Side-chain replacements in a minibinder for a Vibrio acetyltransferase

The target is an acetyltransferase from Vibrio, or possibly one domain of it. Its site spans a helix bearing several charged side chains, the loop that follows, and a group of strands with their neighbouring loops.

Target sequence: MEIAVNNPPNVANEIDIVTPRLIMRPITREEWPLFQQLHNDPNVISLCFDKPDDNQLRDKFAQKLVPWVVNQNLWLCLTIQERETGEWVGITGFLDGQGVAEVGYLLLTEQHGKGYGTESLRAVIEWAQQEYDIQQYRAIVTQGNVGSERVLEKCGFTLERIDPLAYEIGGKRYDDHIYTLPT

Starting binder, 66 residues: MSYEASGLTSDEYAEFLLKMFKAHQEYRREKGSDILFVDFLREFADGFDIERYERIQRGPDNRFVR

Here is the predicted structure of the unmutated complex.
């Protein structure tokens, strides 16, 4: 049996996470250029993962467009936009399942050093706690990514463990630093 | 119910995932089921490359911390 299923509309007002400077909304097809810019910029991804090829990136984007439902092992991928200027800042969000959210973000290079990482991550966690009672948070940070470690520490995360030589980027293996948010 | 999913291009993959999400939500509502999306794909998407989905969904290449 085959059921005709229309693509769900992406209603912009279903999730709005607002901070003094930022608004975060679920990513839509219209933000492919932003997604592509983030993943093609070595200043963004050099301590995250190898640059994906075009097909890999399109598949990754496709999975981020799947609407999020809490605790279903789905990504919530949110765009970050500066409220006064309308400028893109980056993307953020989490993968949640079994009561734990693994958080992450990618910020455009020109948007680093403005406190946007801390402002956005703090707001996402507060929103997830308030709206969905998600109480456990984790982040995985590549050895040497001190900017992200600073953001996590400012949001109250602590280093739980280091997994040595856990991940390869550019032919070199790096430790994974596992951060968790204390309850 | 079943959905044919063999040999998808990237554009077809994207459209198929959105189609399956809508079907998944309907199935959960109609059956009172808590089936996860990945398990719904496994059960109802004939020929779908589940490893393509799982590799991206949970792979370390999907971390966002900069």
């Amino acid at each position: 049996m085959e059921i005709a299923v229309n693509n769900p509309p992406n209603v912009a007002n279903e999730i709005d996470i607002v901070t003094p400077r930022l608004i975060m909304r679920p990513i839509t097809r219209e933000e492919w250029p932003l997604f592509q810019q983030l993943h093609n910029d070595p200043n963004v991804i050099s301590l995250c993962f190898d640059k994906p090829d075009d097909n890999q990136l399109r598949d990754k984007f496709a999975q981020k467009l799947v609407p999020w439902v809490v605790n279903q092992n789905l990504w919530l991928c949110l765009t970050i936009q500066e409220r006064e200027t309308g400028e893109w800042v980056g993307i953020t969000g989490f993968l949640d399942g079994q009561g734990v959210a693994e958080v992450g973000y990618l910020l455009l290079t020109e948007q680093h050093g403005k406190g946007y990482g801390t402002e956005s991550l703090r707001a996402v966690i507060e929103w997830a706690q308030q709206e969905y009672d998600i109480q456990q948070y984790r982040a995985i940070v590549t050895q040497g990514n001190v900017g992200s470690e600073r953001v996590l520490e400012k949001c109250g995360f602590t280093l739980e463990r280091i997994d040595p030589l856990a991940y390869e980027i550019g032919g070199k293996r790096y430790d994974d630093h596992i951060y968790t948010l204390p309850t | 119910m079943s959905y044919e999913a063999s040999g998808l291009t990237s554009d077809e993959y994207a459209e198929f995932l959105l189609k399956m999400f809508k079907a998944h939500q309907e199935y959960r509502r109609e059956k009172g089921s808590d089936i996860l999306f990945v398990d719904f794909l496994r059960e109802f998407a004939d020929g779908f490359d589940i490893e393509r989905y799982e590799r991206i969904q949970r792979g370390p290449d999907n971390r966002f911390v900069r």

All structures and outcomes here are computational predictions, and none comes from an experiment. Each candidate is made from the running best and compared with it, beginning with the starting binder.

Q: If you tried Y53S in the binder, what outcome for binding would you anticipate?

A: A large predicted decline. Tyr53, in the binder's third helix, rests against target Gln63 and hydrogen-bonds to it through the backbone. With serine, no reliable bound arrangement emerges. Serine has the same backbone, so the missing ring is the likely cause.

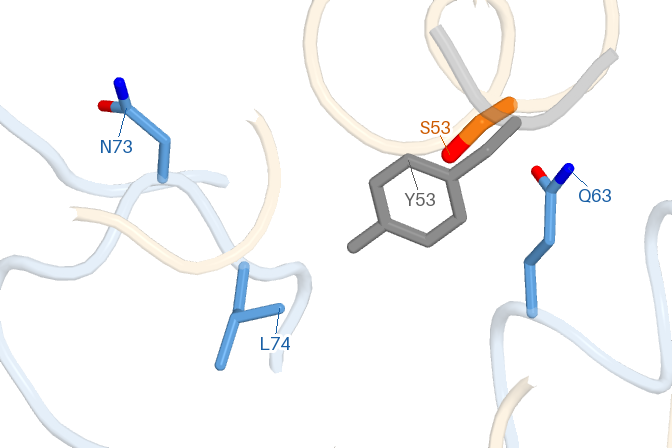
Y53S near target Gln63, Asn73 and Leu74, with the old side chain gray, the new one orange and target residues blue. The close-ups each come from a single predicted structure, whose polar contacts are dashed; the text goes by what most predictions agree on, which may be fewer bonds.

Q: Predict the consequence of L18D/V65K for target engagement.

A: Probably much weaker engagement. Leu18, in the binder's first helix, grazes target Leu65, Val66 and Pro67. Val65, in its tail, lies against target Val141 and pairs backbones with Tyr105. The candidate cannot be placed with confidence. Both replacements put charge near nonpolar surface, and this pair alone cannot divide the blame.

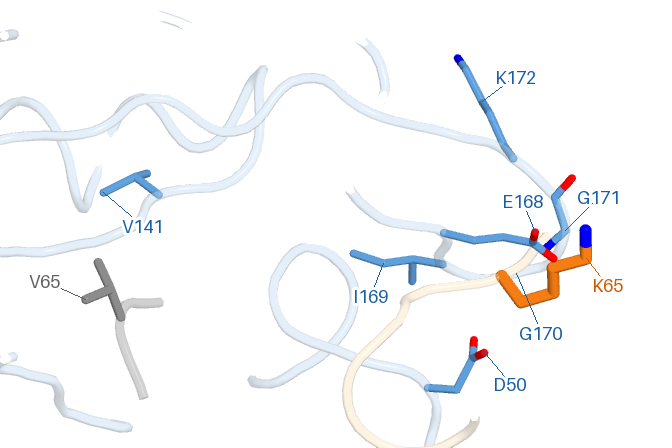
V65K laid onto the earlier pose, near target Val141, Glu168 and Ile169.

Q: Evaluate F21L: better binder, worse binder, or equivalent?

A: A far worse binder, by prediction. Phe21, in the first helix, covers a hydrophobic patch formed by target Val66, Pro67 and Val69. Leucine yields no convincing complex, suggesting that the patch needs the breadth of a ring as well as nonpolar character.

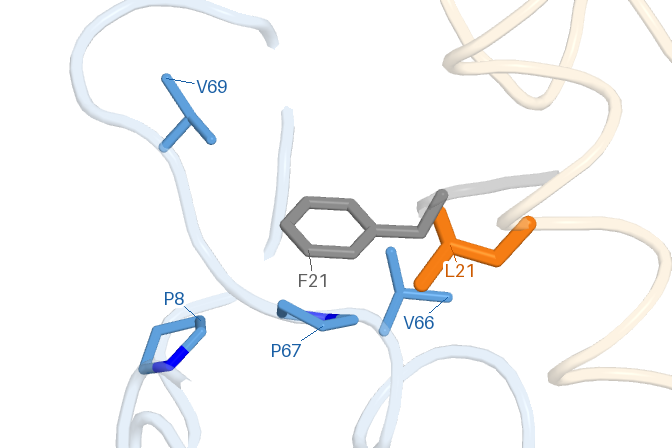
F21L beside target Val66, Pro67 and Val69.

Q: What would you anticipate for binding with F21V?

A: A steep computed decline, again with no dependable placement. Valine is shorter than leucine and less suited to a helix, so it presumably also fails to cover the patch.

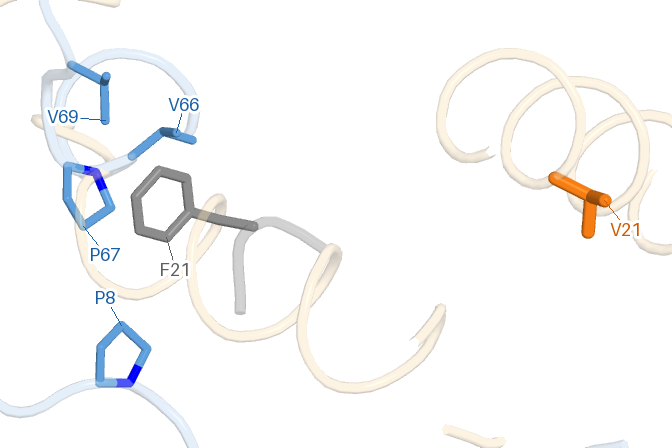
F21V laid onto the earlier pose, beside target Val66, Pro67 and Val69.

Q: Predict how E15D affects target engagement.

A: Probably much weaker engagement. Glu15, in the first helix, has no lasting contact with the target, yet the aspartate candidate finds no clear binding position. The contacts do not explain this, though aspartate's lower helix propensity may contribute.

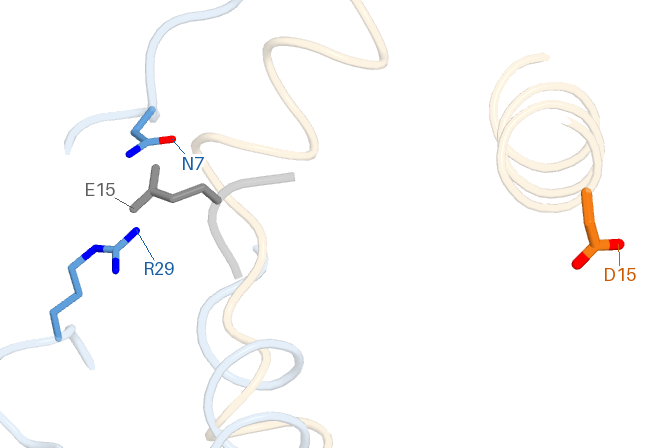
E15D laid onto the earlier pose, near target Asn7 and Arg29.

Q: Evaluate Y13K/D34T: better, worse, or equivalent?

A: About equivalent in predicted binding. Tyr13, in the first helix, lies across target Asp59, Ala62 and Gln63 and hydrogen-bonds to Gln63, whereas lysine only brushes Asp59. In a binder loop, Thr34 gives up the faint contact Asp34 has with target Gln72. Binder Gln25 gains a hydrogen bond to Gln72, while binder Ser10 and Gln57 lose theirs to Asp59 and Gln63. The gain may offset some of the loss. Neither replacement is kept.

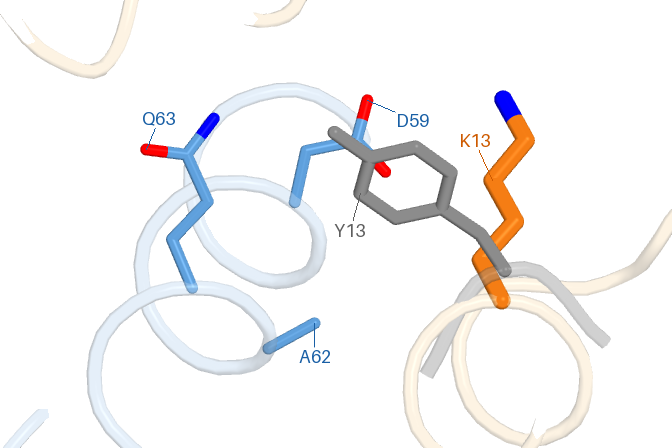
Y13K beside target Asp59, Ala62 and Gln63.

Q: If you tried F64D, what outcome for binding would you anticipate?

A: A large predicted decline. Phe64, in the binder's tail, nestles among target residues including Lys64, Ile91, Gly104, Tyr105 and Leu106. Aspartate still meets Gly104 and Leu106, forms a salt bridge with target Lys60 and pairs backbones with Tyr105, while binder Gln57 loses its hydrogen bond to target Gln63. The new polar contacts apparently cannot repay the loss of a buried ring.

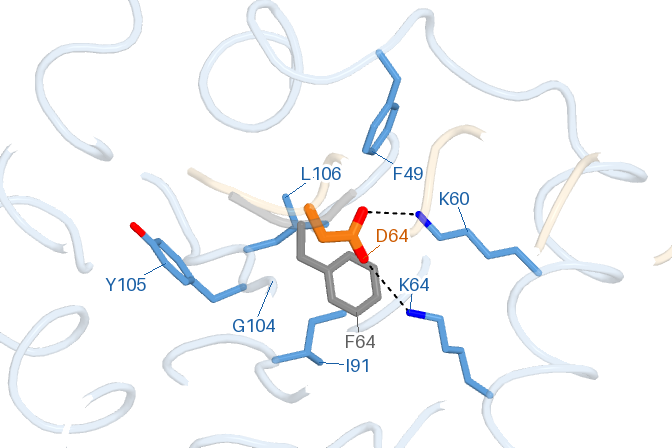
F64D among target Lys60, Ile91, Gly104, Tyr105 and Leu106.

Q: Predict the consequence of Q57V for target engagement.

A: Probably little change. Gln57, in the third helix, hydrogen-bonds to target Gln63 and the Asn73 backbone. Valine instead presses against target Gln63 and Leu95, and its backbone bonds to Trp75. Binder Tyr13 and Tyr53 lose hydrogen bonds to Gln63, but binder Asp11 gains a salt bridge to target Arg58, and binder Phe37 a backbone bond to target Gln72. The exchanges seem to cancel, and Gln57 stays.

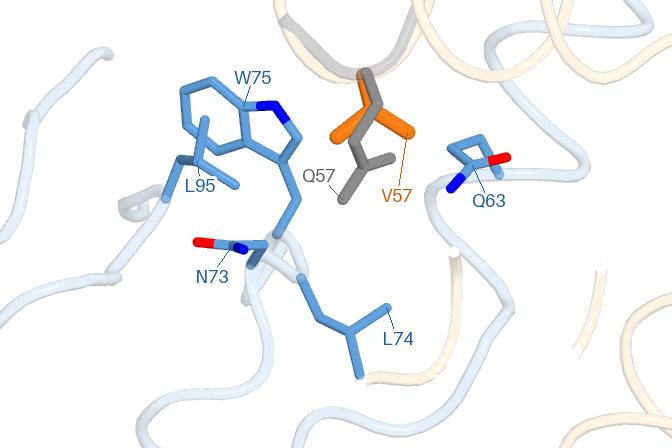
Q57V near target Gln63, Asn73, Trp75 and Leu95.

Q: Is the A23L candidate a better binder, a worse one, or equivalent?

A: Far worse, as modelled. Ala23, in the first helix, makes no persistent target contact, and leucine leaves the complex poorly defined. The contacts offer no explanation, but the extra bulk might disturb the binder's own fold.

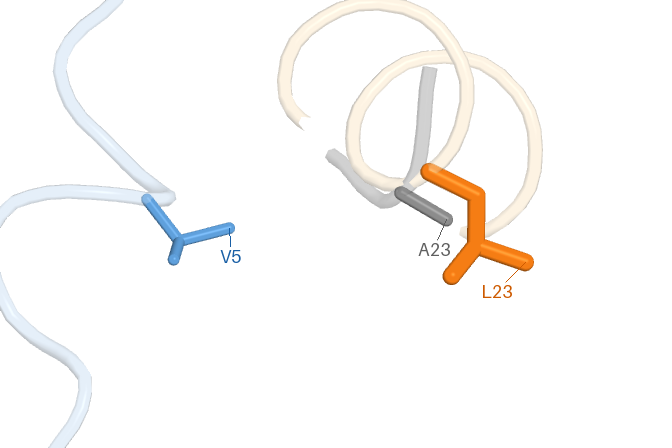
A23L with target Val5.

Q: What would you anticipate for binding with Y13K alone?

A: A sharp predicted decline. The tyrosine that spans target Asp59, Ala62 and Gln63 is gone, and no trustworthy complex results. Since Y13K/D34T holds level, Thr34 may compensate for the lysine, although it has no steady target contact to show how.

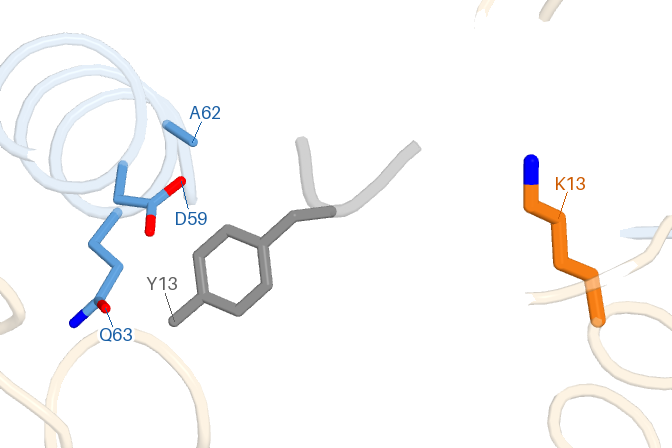
Y13K laid onto the earlier pose, beside target Asp59, Ala62 and Gln63.

Q: Predict the effect of Y53E on target engagement.

A: Probably much weaker engagement. Glutamate replaces the ring lying against target Gln63 with a flexible, charged chain, and the binder's placement becomes uncertain. Together with Y53S, this suggests that the position depends on aromatic packing.

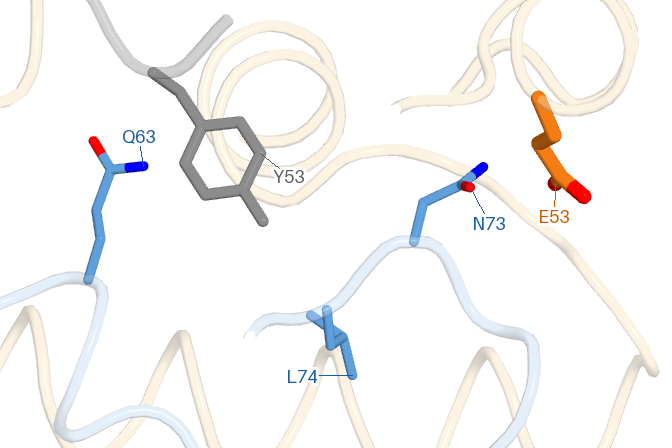
Y53E laid onto the earlier pose, near target Gln63, Asn73 and Leu74.

Q: Evaluate L18D alone: better, worse, or equivalent?

A: A much worse binder in the prediction, with no settled position on the target. Leu18 only skims target Arg29, Leu65, Val66 and Pro67, but a carboxylate may be costly beside this mostly nonpolar surface, or may weaken the binder's helix. L18D is enough to account for the L18D/V65K result, leaving the effect of V65K unknown.

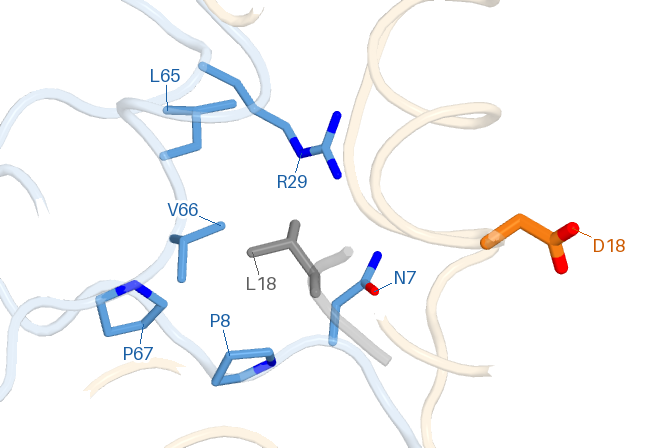
L18D laid onto the earlier pose, near target Arg29, Leu65, Val66 and Pro67.

Q: If you tried R58Y in the binder, what outcome would you anticipate?

A: An improvement in predicted binding. Binder Arg58, in the third helix, hardly reaches target Asn73. Tyrosine lies against target Asn73 and Leu95 and hydrogen-bonds to the Asn73 backbone, so a ring with a polar tip seems to suit this mixed surface. Hydrogen bonds also appear from binder His24 and the Phe37 backbone to target Gln72, and from binder Arg66 to the backbone of target Asn43. This candidate becomes the running best.

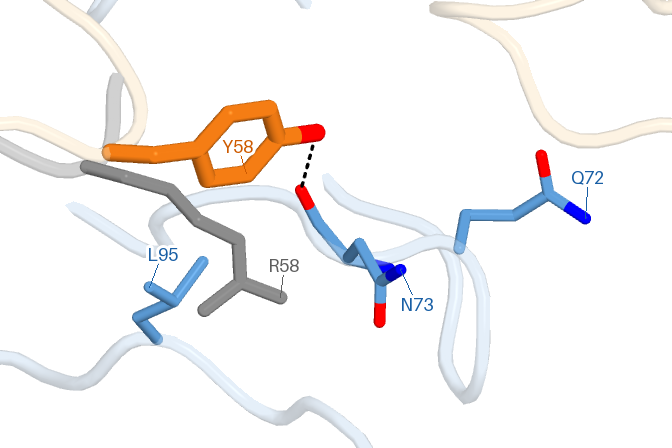
R58Y beside target Gln72, Asn73 and Leu95.

Q: Predict the consequence of R29A/R63S for target engagement.

A: Probably stronger engagement. Binder position 29, in the first helix, has no stable target contact before or after. In the tail, Arg63 leans on target Tyr167 and forms a salt bridge with Asp176, while serine only lightly meets target Phe49, Trp75, Glu102 and Val103. Binder Arg66 also loses its bond to target Asn43. These contacts do not explain the gain, and neither replacement can be credited alone. Both join the running best.

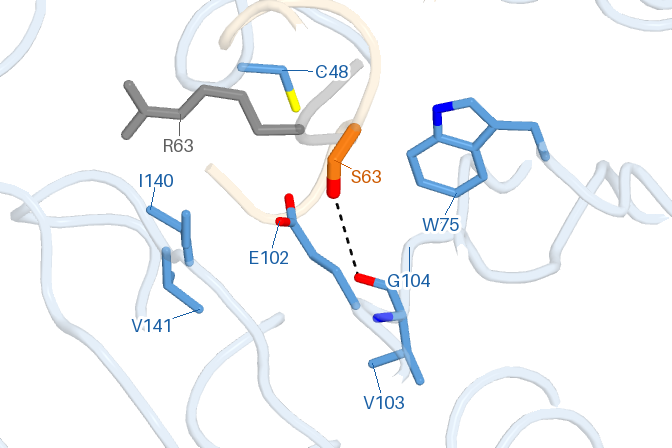
R63S near target Trp75, Glu102 and Val103.

Q: Evaluate F64N: better binder, worse binder, or equivalent?

A: A far worse binder, as computed. In the running best, Phe64 sits against target Cys48, Gly104, Tyr105 and Leu106. Asparagine gives no credible bound arrangement. Because this neutral residue fares poorly as aspartate does, the loss of the large hydrophobic ring is a likelier cause than charge. Phe64 stays.

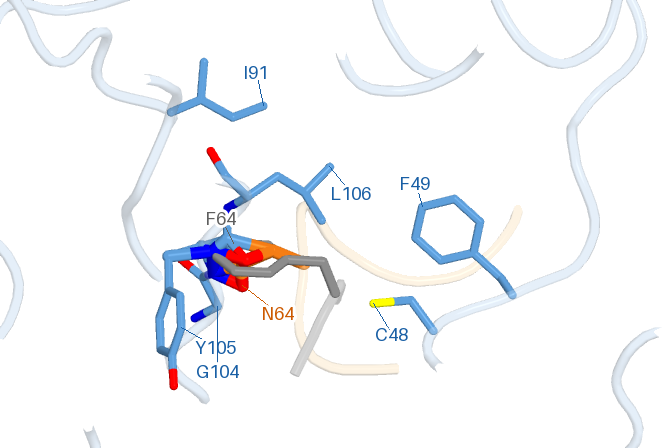
F64N among target Cys48, Gly104, Tyr105 and Leu106.

Q: What outcome for binding would you anticipate from F37Y?

A: A predicted improvement. Phe37, in the second helix, contacts target Leu74 and bonds through its backbone to Gln72. Tyrosine keeps both interactions and also reaches target Val66. Its hydroxyl shows no hydrogen bond to the target, so the benefit plausibly comes from fuller packing. The replacement is carried forward.

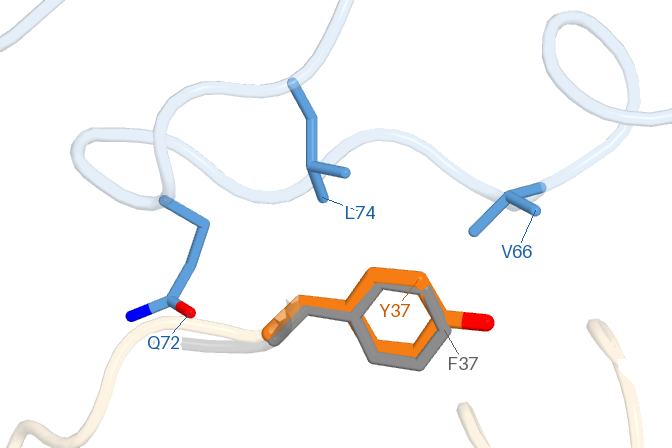
F37Y beside target Val66, Gln72 and Leu74.

The best design overall carries R29A/F37Y/R58Y/R63S. It ranks far above the start in predicted binding, and its interface is modelled with confidence.

Final sequence: MSYEASGLTSDEYAEFLLKMFKAHQEYRAEKGSDILYVDFLREFADGFDIERYERIQYGPDNSFVR

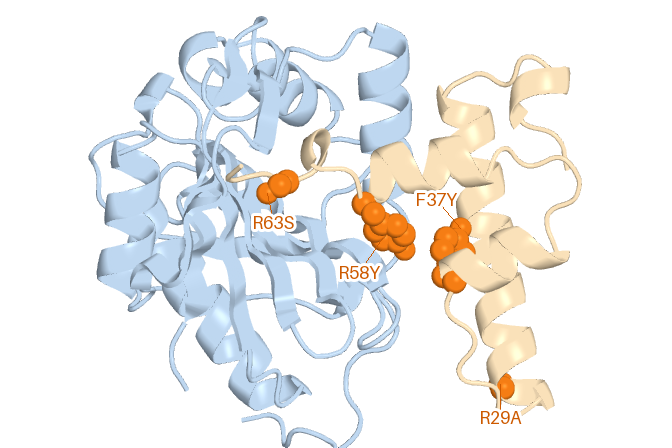
The whole final complex, with the target pale blue, the binder pale orange and the side chains that differ from the start as orange spheres.

Along the target's helix and following loop, the predictions favor broad, largely nonpolar binder side chains: Tyr13 and Tyr53 at target Gln63, Leu18 at Pro67, and Phe21 over Val66, Pro67 and Val69. They also favor tyrosine at binder position 37, against target Val66 and Leu74, and at position 58, against target Asn73 and Leu95. In the tail they favor Phe64 against target Gly104, Tyr105 and Leu106, while Ser63 is supported only as a pair with Ala29 in the first helix. Binder position 57 accepts either glutamine or valine.

The predictions argue against smaller aliphatic residues at binder position 21, against trading the rings at 53 and 64 for small polar or acidic groups, and against lysine at 13 on its own. They also disfavor aspartate at 15 or 18 and leucine at 23, so a first-helix position with little target contact is not necessarily free to change.